Antibody Fv variants against a bacterial UbiD family decarboxylase

Target, UbiD family decarboxylase: MNYIEELKDVIRHLHGVEATHLESVPVTEKFRGKTIWDGVVEVFELKGHPQSNRMYAWAHETDDPQGKRQHVTVLHSHPVTSPQTAVRAAIIQEFRTLDTAEET

Starting Fv, numbered sequentially along each chain: VH: QVQLVQSGAEVKKPGSSVKVSCKASGYDFELYYINWVRQAPGQGLEYLGIIAPIFDKTNYNEKFKGRVTITADKSTSTAYMELSSLRSEDTAVYYCAREPINYFNIKDPKYVWGQGTMVTVSS VL: DVVMTQSPLSLPVTLGQPASISCRSSQSLVDISGYQHLYWFQQRPGQSPRRLIYQGSDRDSGVPDRFSGSGSGTDFTLKISRVEAEDVGVYYCMQTFVEPRTFGQGTKLEIK

The two are predicted to dock like this:
Amino acid sequence: MNYIEELKDVIRHLHGVEATHLESVPVTEKFRGKTIWDGVVEVFELKGHPQSNRMYAWAHETDDPQGKRQHVTVLHSHPVTSPQTAVRAAIIQEFRTLDTAEET
Amino acid sequence: QVQLVQSGAEVKKPGSSVKVSCKASGYDFELYYINWVRQAPGQGLEYLGIIAPIFDKTNYNEKFKGRVTITADKSTSTAYMELSSLRSEDTAVYYCAREPINYFNIKDPKYVWGQGTMVTVSS
Amino acid sequence: DVVMTQSPLSLPVTLGQPASISCRSSQSLVDISGYQHLYWFQQRPGQSPRRLIYQGSDRDSGVPDRFSGSGSGTDFTLKISRVEAEDVGVYYCMQTFVEPRTFGQGTKLEIK
């Protein structure tokens, strides 16, 4: 199964909608001068989704010798309005439960 | 080659504190989690907490919240775990472990453990 | 906290025979993308632990193919198809889905 069809299947499974591929967009996200994400975001048009007509998706490799991939989908809905902001939202979600300190 | 080298064994009295260091080499220290785990003699593994050095974000096991502090020094690529108000039941080997961050898609996915630091609490 | 229950806690095995270790979680470890937040570690006597399996089933590079992980949701199994002398040690499962992360009690594998 090719990469784009794999992502469309994930969208169907997780969100219950059909997707049409629009474009592939390279994205680099940095924090304090360090590259923390570098890859390609796939942009999809959605048919029948109640909140938005667009979704961003990508996959990243895992440590699996069989080449398994981990999929990410992000809905085009404020504040996510672009491939770049989709990557940023996914990264921010990873760290929501971690704190450096509590106020006392 | 990725390595985590921990500070040497310590003998402490009840009520004192211990600070264990974990020196990282062979990778970009800021781009991985560091976990802290302990193992009392003859017992299983017990989770203490985690730090994401790039954001200085931590999470602690509630059992140890208030006694454990996890920090990182990016300039020396070293993580620290400090446990205060030591009791005899805190006698254990303390480990640090590097864990990949899933959303950082450009990184080596290996999970790596330090060699462990024996902390003995006795009067 | 998510409770991780391993069985058996002690597993004597004849060399060359299979071994099977069970790990059960008190809640599902599968996220919305289908990722299973379950690791297996091996700890040989006197050594630091080593990860064998992640995502419940995926073998780390350098881990012999006689080790395999399976299961889904709340029930996970580590299998060793032919036990070798070097496999002696304690095996732990760990969940990484819900903070704080938690380990199973460990399963001590010994040669009969």

All structures and outcomes below were computed, and remain plausible predictions that no experiment has checked.

Step 1. VH L31S and VH T58S were made together. Leu31 in CDR-H1 had grazed target Lys34 and Ile36, while Thr58 in CDR-H2 had shared a backbone hydrogen bond with target Asp99. The predicted binding call for the pair was a large loss, so the starting design remained the parent sequence. No reliable pose emerged to explain it. Serine can make the same backbone bond, which cast suspicion on the lost leucine, but neither mutation was isolated.

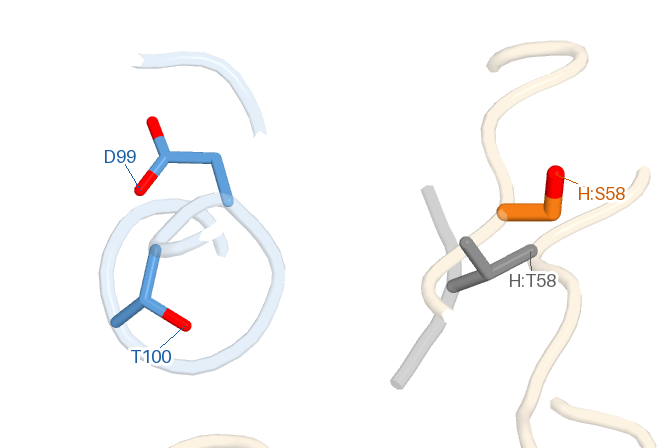
VH T58S beside target Asp99 and Thr100, with the old side chain gray, the new one orange and target residues blue. In every panel, a dashed line is a polar contact in that particular model; the description keeps to bonds found in a majority of the models.

Step 2. VH E30D was paired with VH Y103N. Glu30 in CDR-H1 had formed a salt bridge with target Lys34, and Tyr103 in CDR-H3 had rested on target helix residues Ala90, Ile91 and Glu94. The pair left predicted affinity about as it was and was not kept. Asp30 retained the salt bridge, suggesting that either acid served. Asn103 hydrogen-bonded to the target Ala90 backbone, perhaps offsetting the loss of the ring's broader packing.

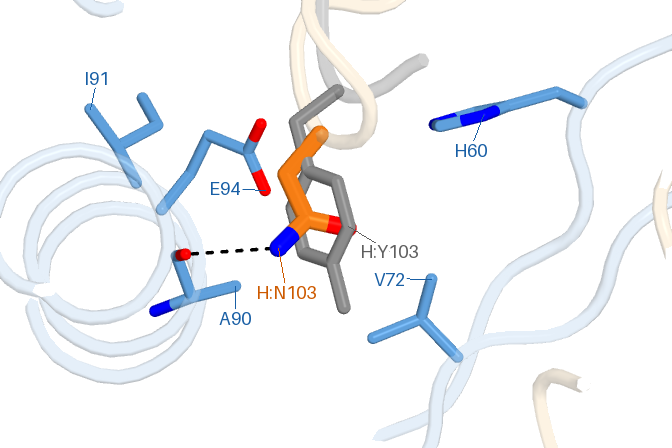
VH Y103N with target Ala90, Ile91 and Glu94.

Step 3. VH L31E put a charge where leucine had brushed target Lys34 and Ile36, and VH F104M replaced a CDR-H3 ring that had lain against target Ile36 and Phe95. Against the parent sequence, this variant lost on predicted affinity and was dropped. Its pose was too uncertain to read. Either mutation could have reduced the hydrophobic cover over target Ile36.

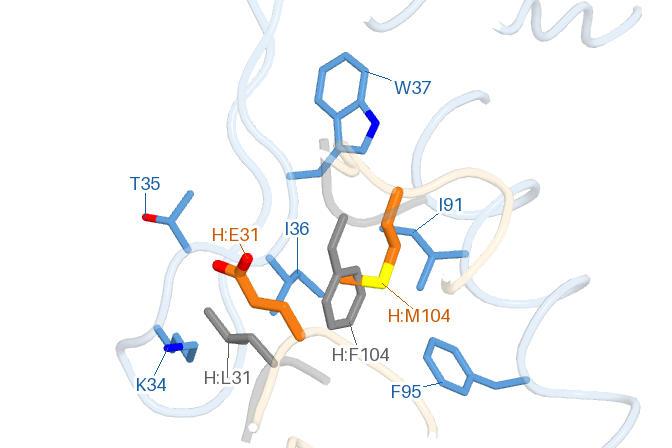
VH F104M and L31E with target Lys34, Ile36, Ile91 and Phe95.

Step 4. VH I106V shortened a CDR-H3 side chain that had leaned on target Thr35. Next to the parent sequence, the variant was predicted to bind about equally well and was not adopted. Val106 had no lasting contact, but VH Asn105 gained a backbone hydrogen bond with target Ile36, and VL Glu99 reached target Leu98. The lost contact was probably minor or compensated.

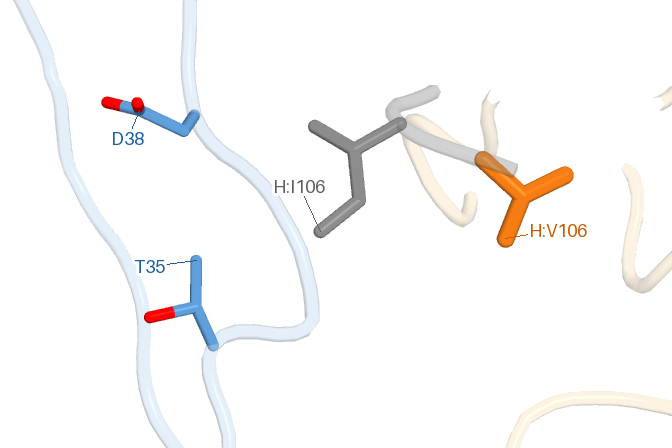
VH I106V with target Thr35 and Asp38.

Step 5. VH T58R placed a long, basic side chain at the position whose backbone had bonded to target Asp99. The computed effect was neutral for binding, and the parent sequence stood. Arg58 made the same hydrogen bond, as expected of an interaction between main-chain atoms, and its charge found no salt-bridge partner.

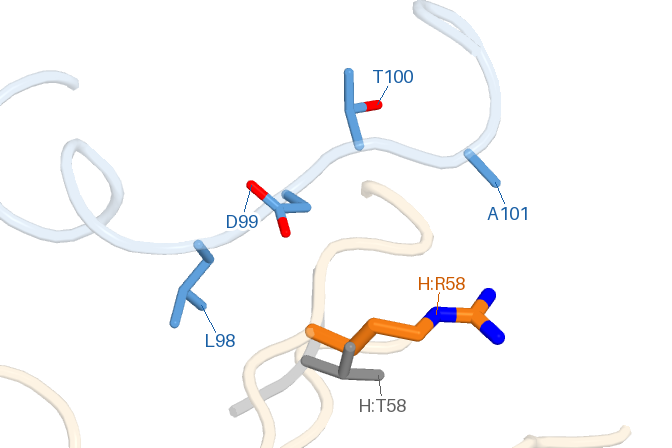
VH T58R with target Leu98, Asp99, Thr100 and Ala101.

Step 6. VH D56N and VH K57R changed neighbors in CDR-H2. Asp56 had skimmed target Arg32, and Lys57 had lain along target Leu98 and Asp99. The predicted binding call was no change, and neither was retained. Asn56 made no steady contact, while Arg57 kept both of lysine's partners. One long cation apparently substituted for another, and the acid seemed dispensable.

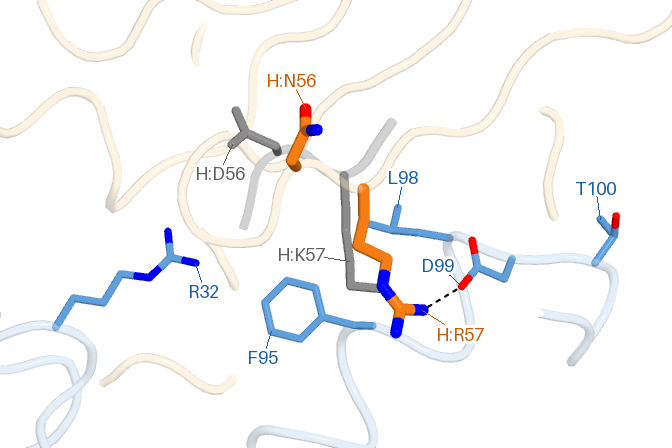
VH K57R and D56N with target Arg32, Leu98 and Asp99.

Step 7. VL I32V trimmed a CDR-L1 residue that had made no consistent contact with the target. The mutation left modelled affinity essentially as it was and was set aside. Val32 only brushed target His15 and Gln93, so the position was probably too peripheral for one carbon to matter.

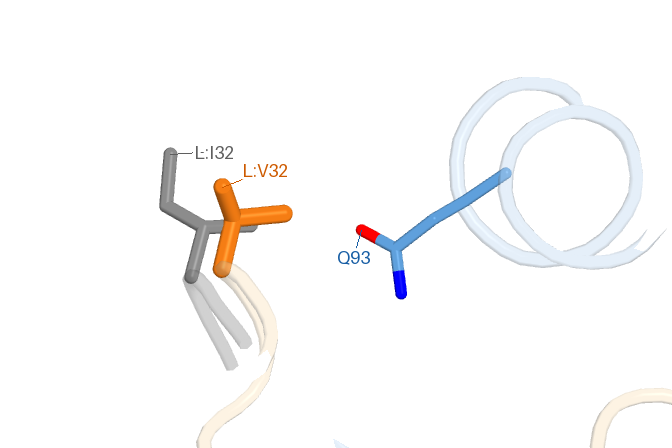
VL I32V near target Gln93, with the old binder laid onto the new pose.

Step 8. VH N102R lengthened a CDR-H3 residue that had lightly touched target His60 and Glu94. Against the parent sequence, the variant won on predicted affinity, and the mutation was carried forward. Arg102 itself only grazed target His60, Gln70 and Glu94. Elsewhere, VH Lys57 traded packing on target Leu98 for a salt bridge with target Asp99, VH Phe104 reached target Ile91, and VL Glu99 met target Leu98, although VH Asn59 lost its bond to target Thr97. Positive charge near target Glu94 may have helped, but the arginine's faint contacts did not fully explain the gain.

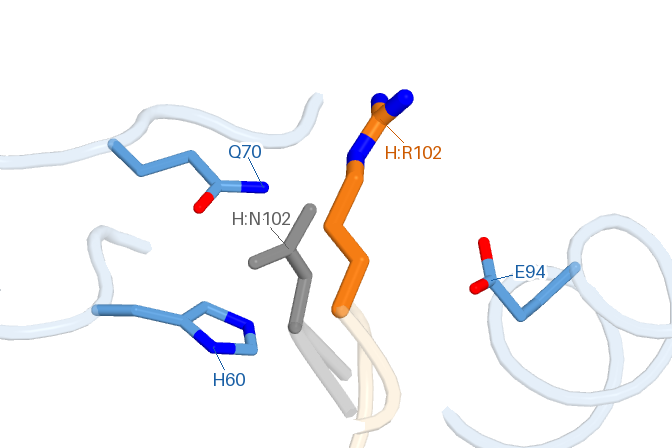
VH N102R with target His60, Gln70 and Glu94.

Step 9. VL S33N enlarged a CDR-L1 residue that had just reached target Leu14 and His71. Next to the parent sequence, the variant was expected to bind about equally well and was not kept. Asn33 settled against target Val72 and hydrogen-bonded to the backbone and side chain of target Thr73, while VH Arg102 formed a salt bridge with target Glu94. These polar bonds may only have repaid the cost of displacing water.

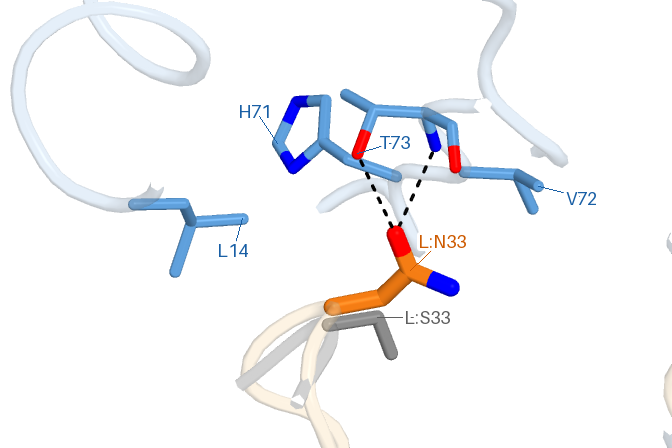
VL S33N with target Leu14, His71, Val72 and Thr73.

Step 10. VH F55L was combined with VH K107Q. Phe55 in CDR-H2 had packed against target Phe31 and Phe95, whereas Lys107 in CDR-H3 had lacked a steady partner. The predicted effect on binding was neutral, leaving the parent sequence unchanged. Leu55 touched both target rings and Gln107 remained unengaged, suggesting that position 55 needed hydrophobic bulk more than aromaticity.

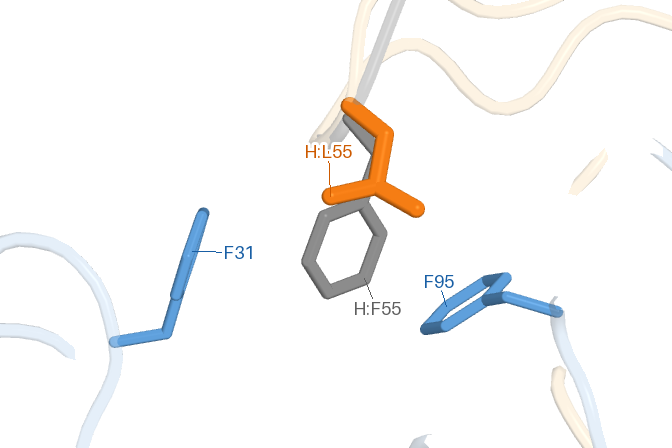
VH F55L with target Phe31 and Phe95.

Step 11. VH A52K and VH N59L both altered CDR-H2. Ala52 had sat against target Phe95, and Asn59 had touched target Leu98 and hydrogen-bonded to its backbone. The computed binding call was a loss, and both were dropped. The pose shifted, with Lys52 forming a salt bridge to target Glu102 and Leu59 resting on that same residue. VH Tyr33 lost its packing against target Glu94 and Phe95. Lysine may have been too large for alanine's space, and leucine's side chain could not replace the hydrogen bond.

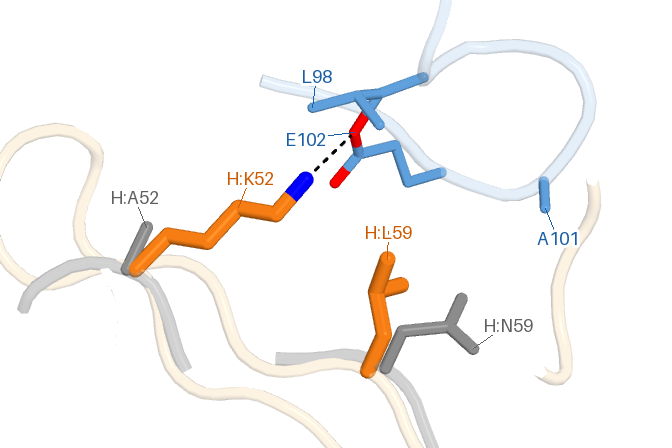
VH N59L and A52K with target Leu98, Ala101 and Glu102, the old binder laid onto the new pose.

Step 12. VH Y103A removed a ring that had covered target Val72, Ala90, Ile91 and Glu94. VL D58I replaced a CDR-L2 acid that had formed a salt bridge with target Lys68 but also sat near target Asp64. Together they improved predicted affinity, and both entered the parent sequence. Ala103 still touched target Ile91 and Glu94, Ile58 met target Thr62, and VH Lys57 reached target Phe95. A closer fit to the helix or less repulsion from the acidic loop could each have accounted for the gain.

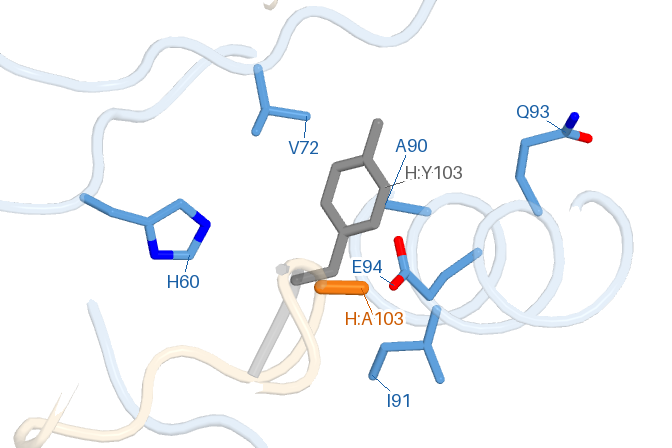
VH Y103A with target Val72, Ala90, Ile91 and Glu94.

Step 13. VH A103Y restored tyrosine where alanine had touched target Ile91 and Glu94, and VH F104M replaced the ring contacting target Ile36, Ile91 and Phe95. Against the parent sequence, the variant lost on modelled affinity and was discarded. Tyr103 met target Val72, Ala90 and Glu94, and Met104 kept target Ile36 and Phe95, but neither packed against target Ile91. Both variants carrying Met104 had now fared worse, suggesting a preference for the rigid ring, though that mutation was never tested alone.

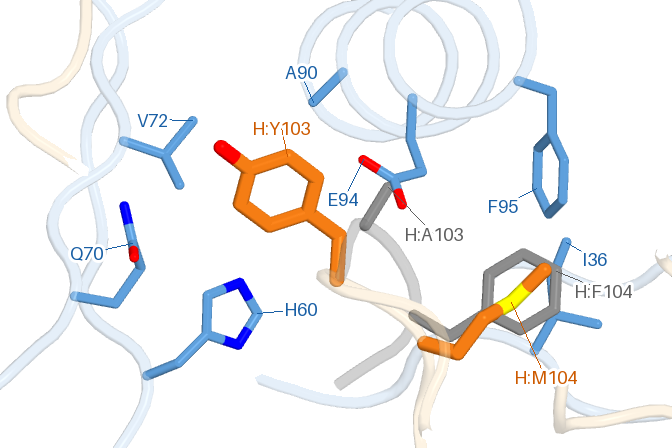
VH A103Y and F104M with target Ile36, Val72, Ala90, Glu94 and Phe95.

Step 14. VH P109N was paired with VL E99H. Pro109 in CDR-H3 had grazed target Asp63, and Glu99 in CDR-L3 had rested on target Leu98. Next to the parent sequence, the variant was predicted to bind better, and both mutations were carried forward. Asn109 contacted target Thr62, and His99 spanned target Thr97 and Leu98. VH Lys107 gained a backbone hydrogen bond with target Asp63, and VL Tyr54 bonded to target Asp64. Removing proline may have let CDR-H3 adapt to the target loop, while histidine may have suited an acidic region better than glutamate. Their contributions were not separated.

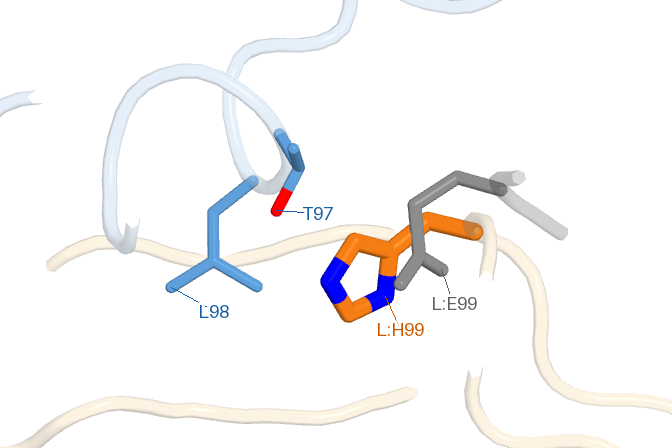
VL E99H with target Thr97 and Leu98.

Step 15. VH N59Y replaced the amide that had hydrogen-bonded to the backbone of target Leu98. The computed effect was unfavorable for binding, so asparagine stayed. Tyr59 lay against target Ala101 and Glu102 without that bond, and VL Tyr54 lost its bond to target Asp64. As with leucine in step 11, new packing seemed a poor substitute for a short polar group reaching the target backbone.

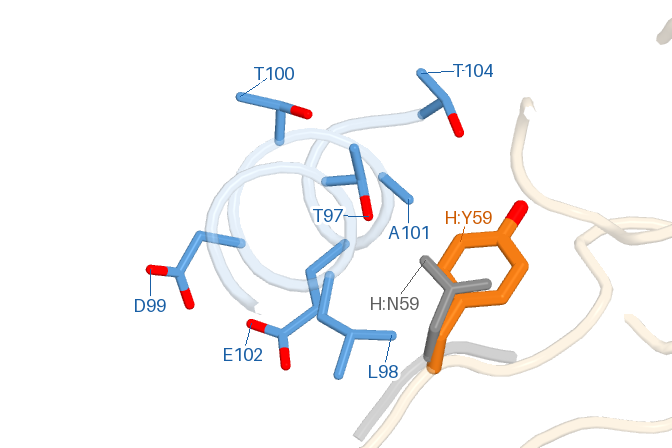
VH N59Y with target Leu98, Ala101 and Glu102.

Step 16. VH A103G removed the methyl group that had touched target Ile91 and Glu94, and VH K107S shortened the residue whose backbone had bonded to target Asp63. The predicted binding call was a loss, and the parent sequence stood. Ser107 kept the bond and added packing against target Thr62 and Asp63. Gly103 only skimmed the helix, and VH Ile101 lost contact with target Glu94. Lost packing and extra flexibility from glycine were plausible causes, though the lost lysine charge could also have mattered.

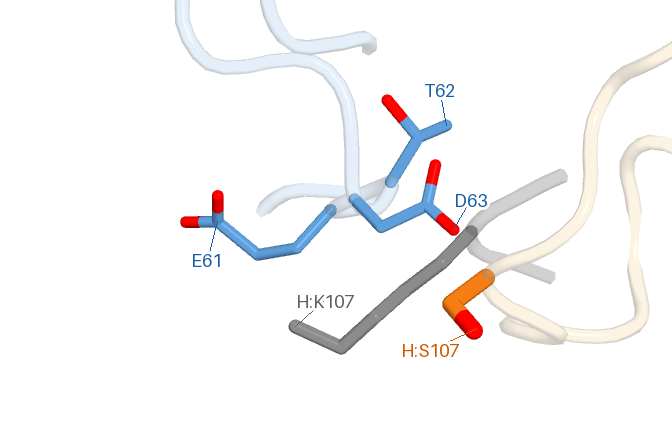
VH K107S with target Glu61, Thr62 and Asp63.

Step 17. VH E30Y replaced an acid paired with target Lys34, and VL Q55E added an acid in CDR-L2 where glutamine had brushed target Lys68. The pair greatly weakened predicted affinity and was rejected. Tyr30 still lay against target Lys34 but could not form a salt bridge, and Glu55 only grazed target Gln70. VH Lys107 and Asn109 lost their hold on target Asp63 and Thr62. Both the broken charge pair and extra negative charge near the acidic loop may have contributed.

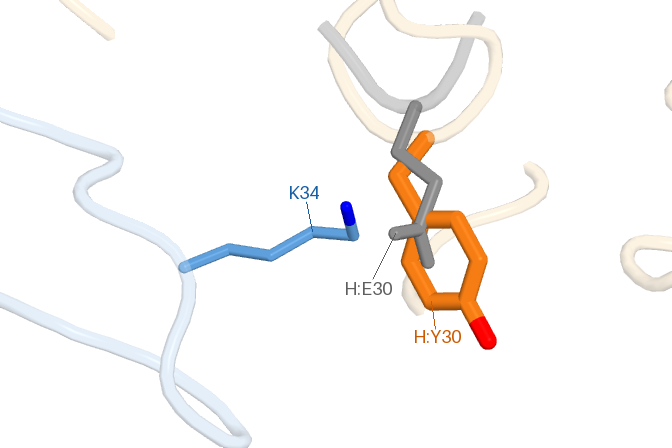
VH E30Y with target Lys34.

Step 18. VH T58V was combined with VH I101M. Thr58 had by now only brushed target Leu98, while Ile101 in CDR-H3 had packed against target Glu94 and Phe95. Against the parent sequence, the variant lost heavily on predicted affinity and was not kept. Val58 made the same faint contact, Met101 retained only target Phe95, and VL Tyr54 lost its bond to target Asp64. Branched isoleucine may have fitted the helix better than flexible methionine, but the mutations were not separated, and the contacts did not explain so large a drop.

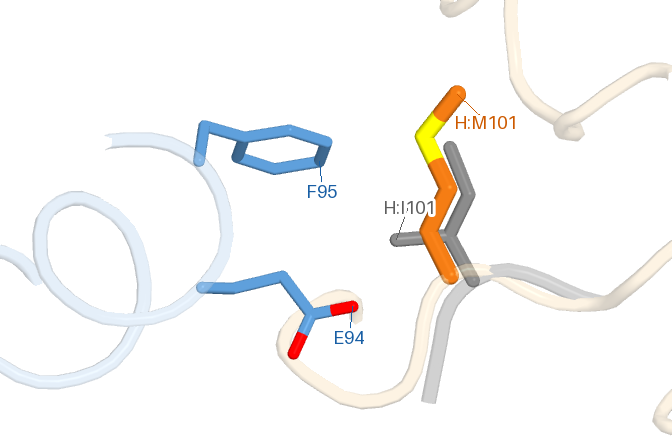
VH I101M with target Glu94 and Phe95.

The best design was the step 14 variant, carrying VH N102R, Y103A and P109N with VL D58I and E99H. It was predicted to bind far better than the start, and its interface was modelled with confidence.

Final Fv: VH: QVQLVQSGAEVKKPGSSVKVSCKASGYDFELYYINWVRQAPGQGLEYLGIIAPIFDKTNYNEKFKGRVTITADKSTSTAYMELSSLRSEDTAVYYCAREPIRAFNIKDNKYVWGQGTMVTVSS VL: DVVMTQSPLSLPVTLGQPASISCRSSQSLVDISGYQHLYWFQQRPGQSPRRLIYQGSIRDSGVPDRFSGSGSGTDFTLKISRVEAEDVGVYYCMQTFVHPRTFGQGTKLEIK

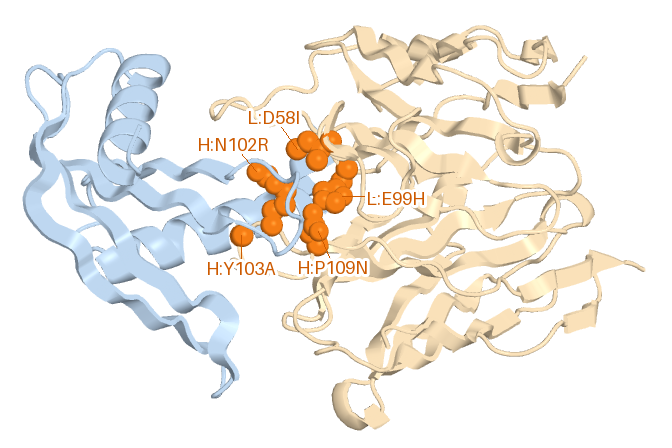
The whole final complex, with the target pale blue, the binder pale orange and side chains that differ from the start as orange spheres.

The predictions favored a close hydrophobic fit over target Phe31, Ile36, Ile91 and Phe95, supplied by VH Leu31, Tyr33, Ala52, Ile54, Phe55, Ile101, Ala103 and Phe104. Within VH, they pointed to small side chains at 52 and 103, branched hydrophobic ones at 31 and 101, and an aromatic ring at 104, while 55 accepted leucine. All of these preferences were inferred from paired mutations.

Around that core, the models favored an acid at VH 30 for target Lys34, asparagine at VH 59 for the target Leu98 backbone, and arginine at VH 102, the last two supported by single mutations. VH Tyr33 hydrogen-bonded to target Glu94, and VH Asn105 to target Asp38 and His60, though neither was varied. Uncharged replacements for the acids at VL 58 and 99, and asparagine at VH 109, each belonged to a favorable pair.

The predictions argued against polar residues at VH 31, bulky ones at VH 52 or 59, glycine at VH 103, methionine at VH 101 or 104, and added negative charge near target Asp63 and Asp64. Of these, only the penalty at VH 59 was isolated. Extra contacts at the rim, as in CDR-L1, were not enough to raise predicted affinity.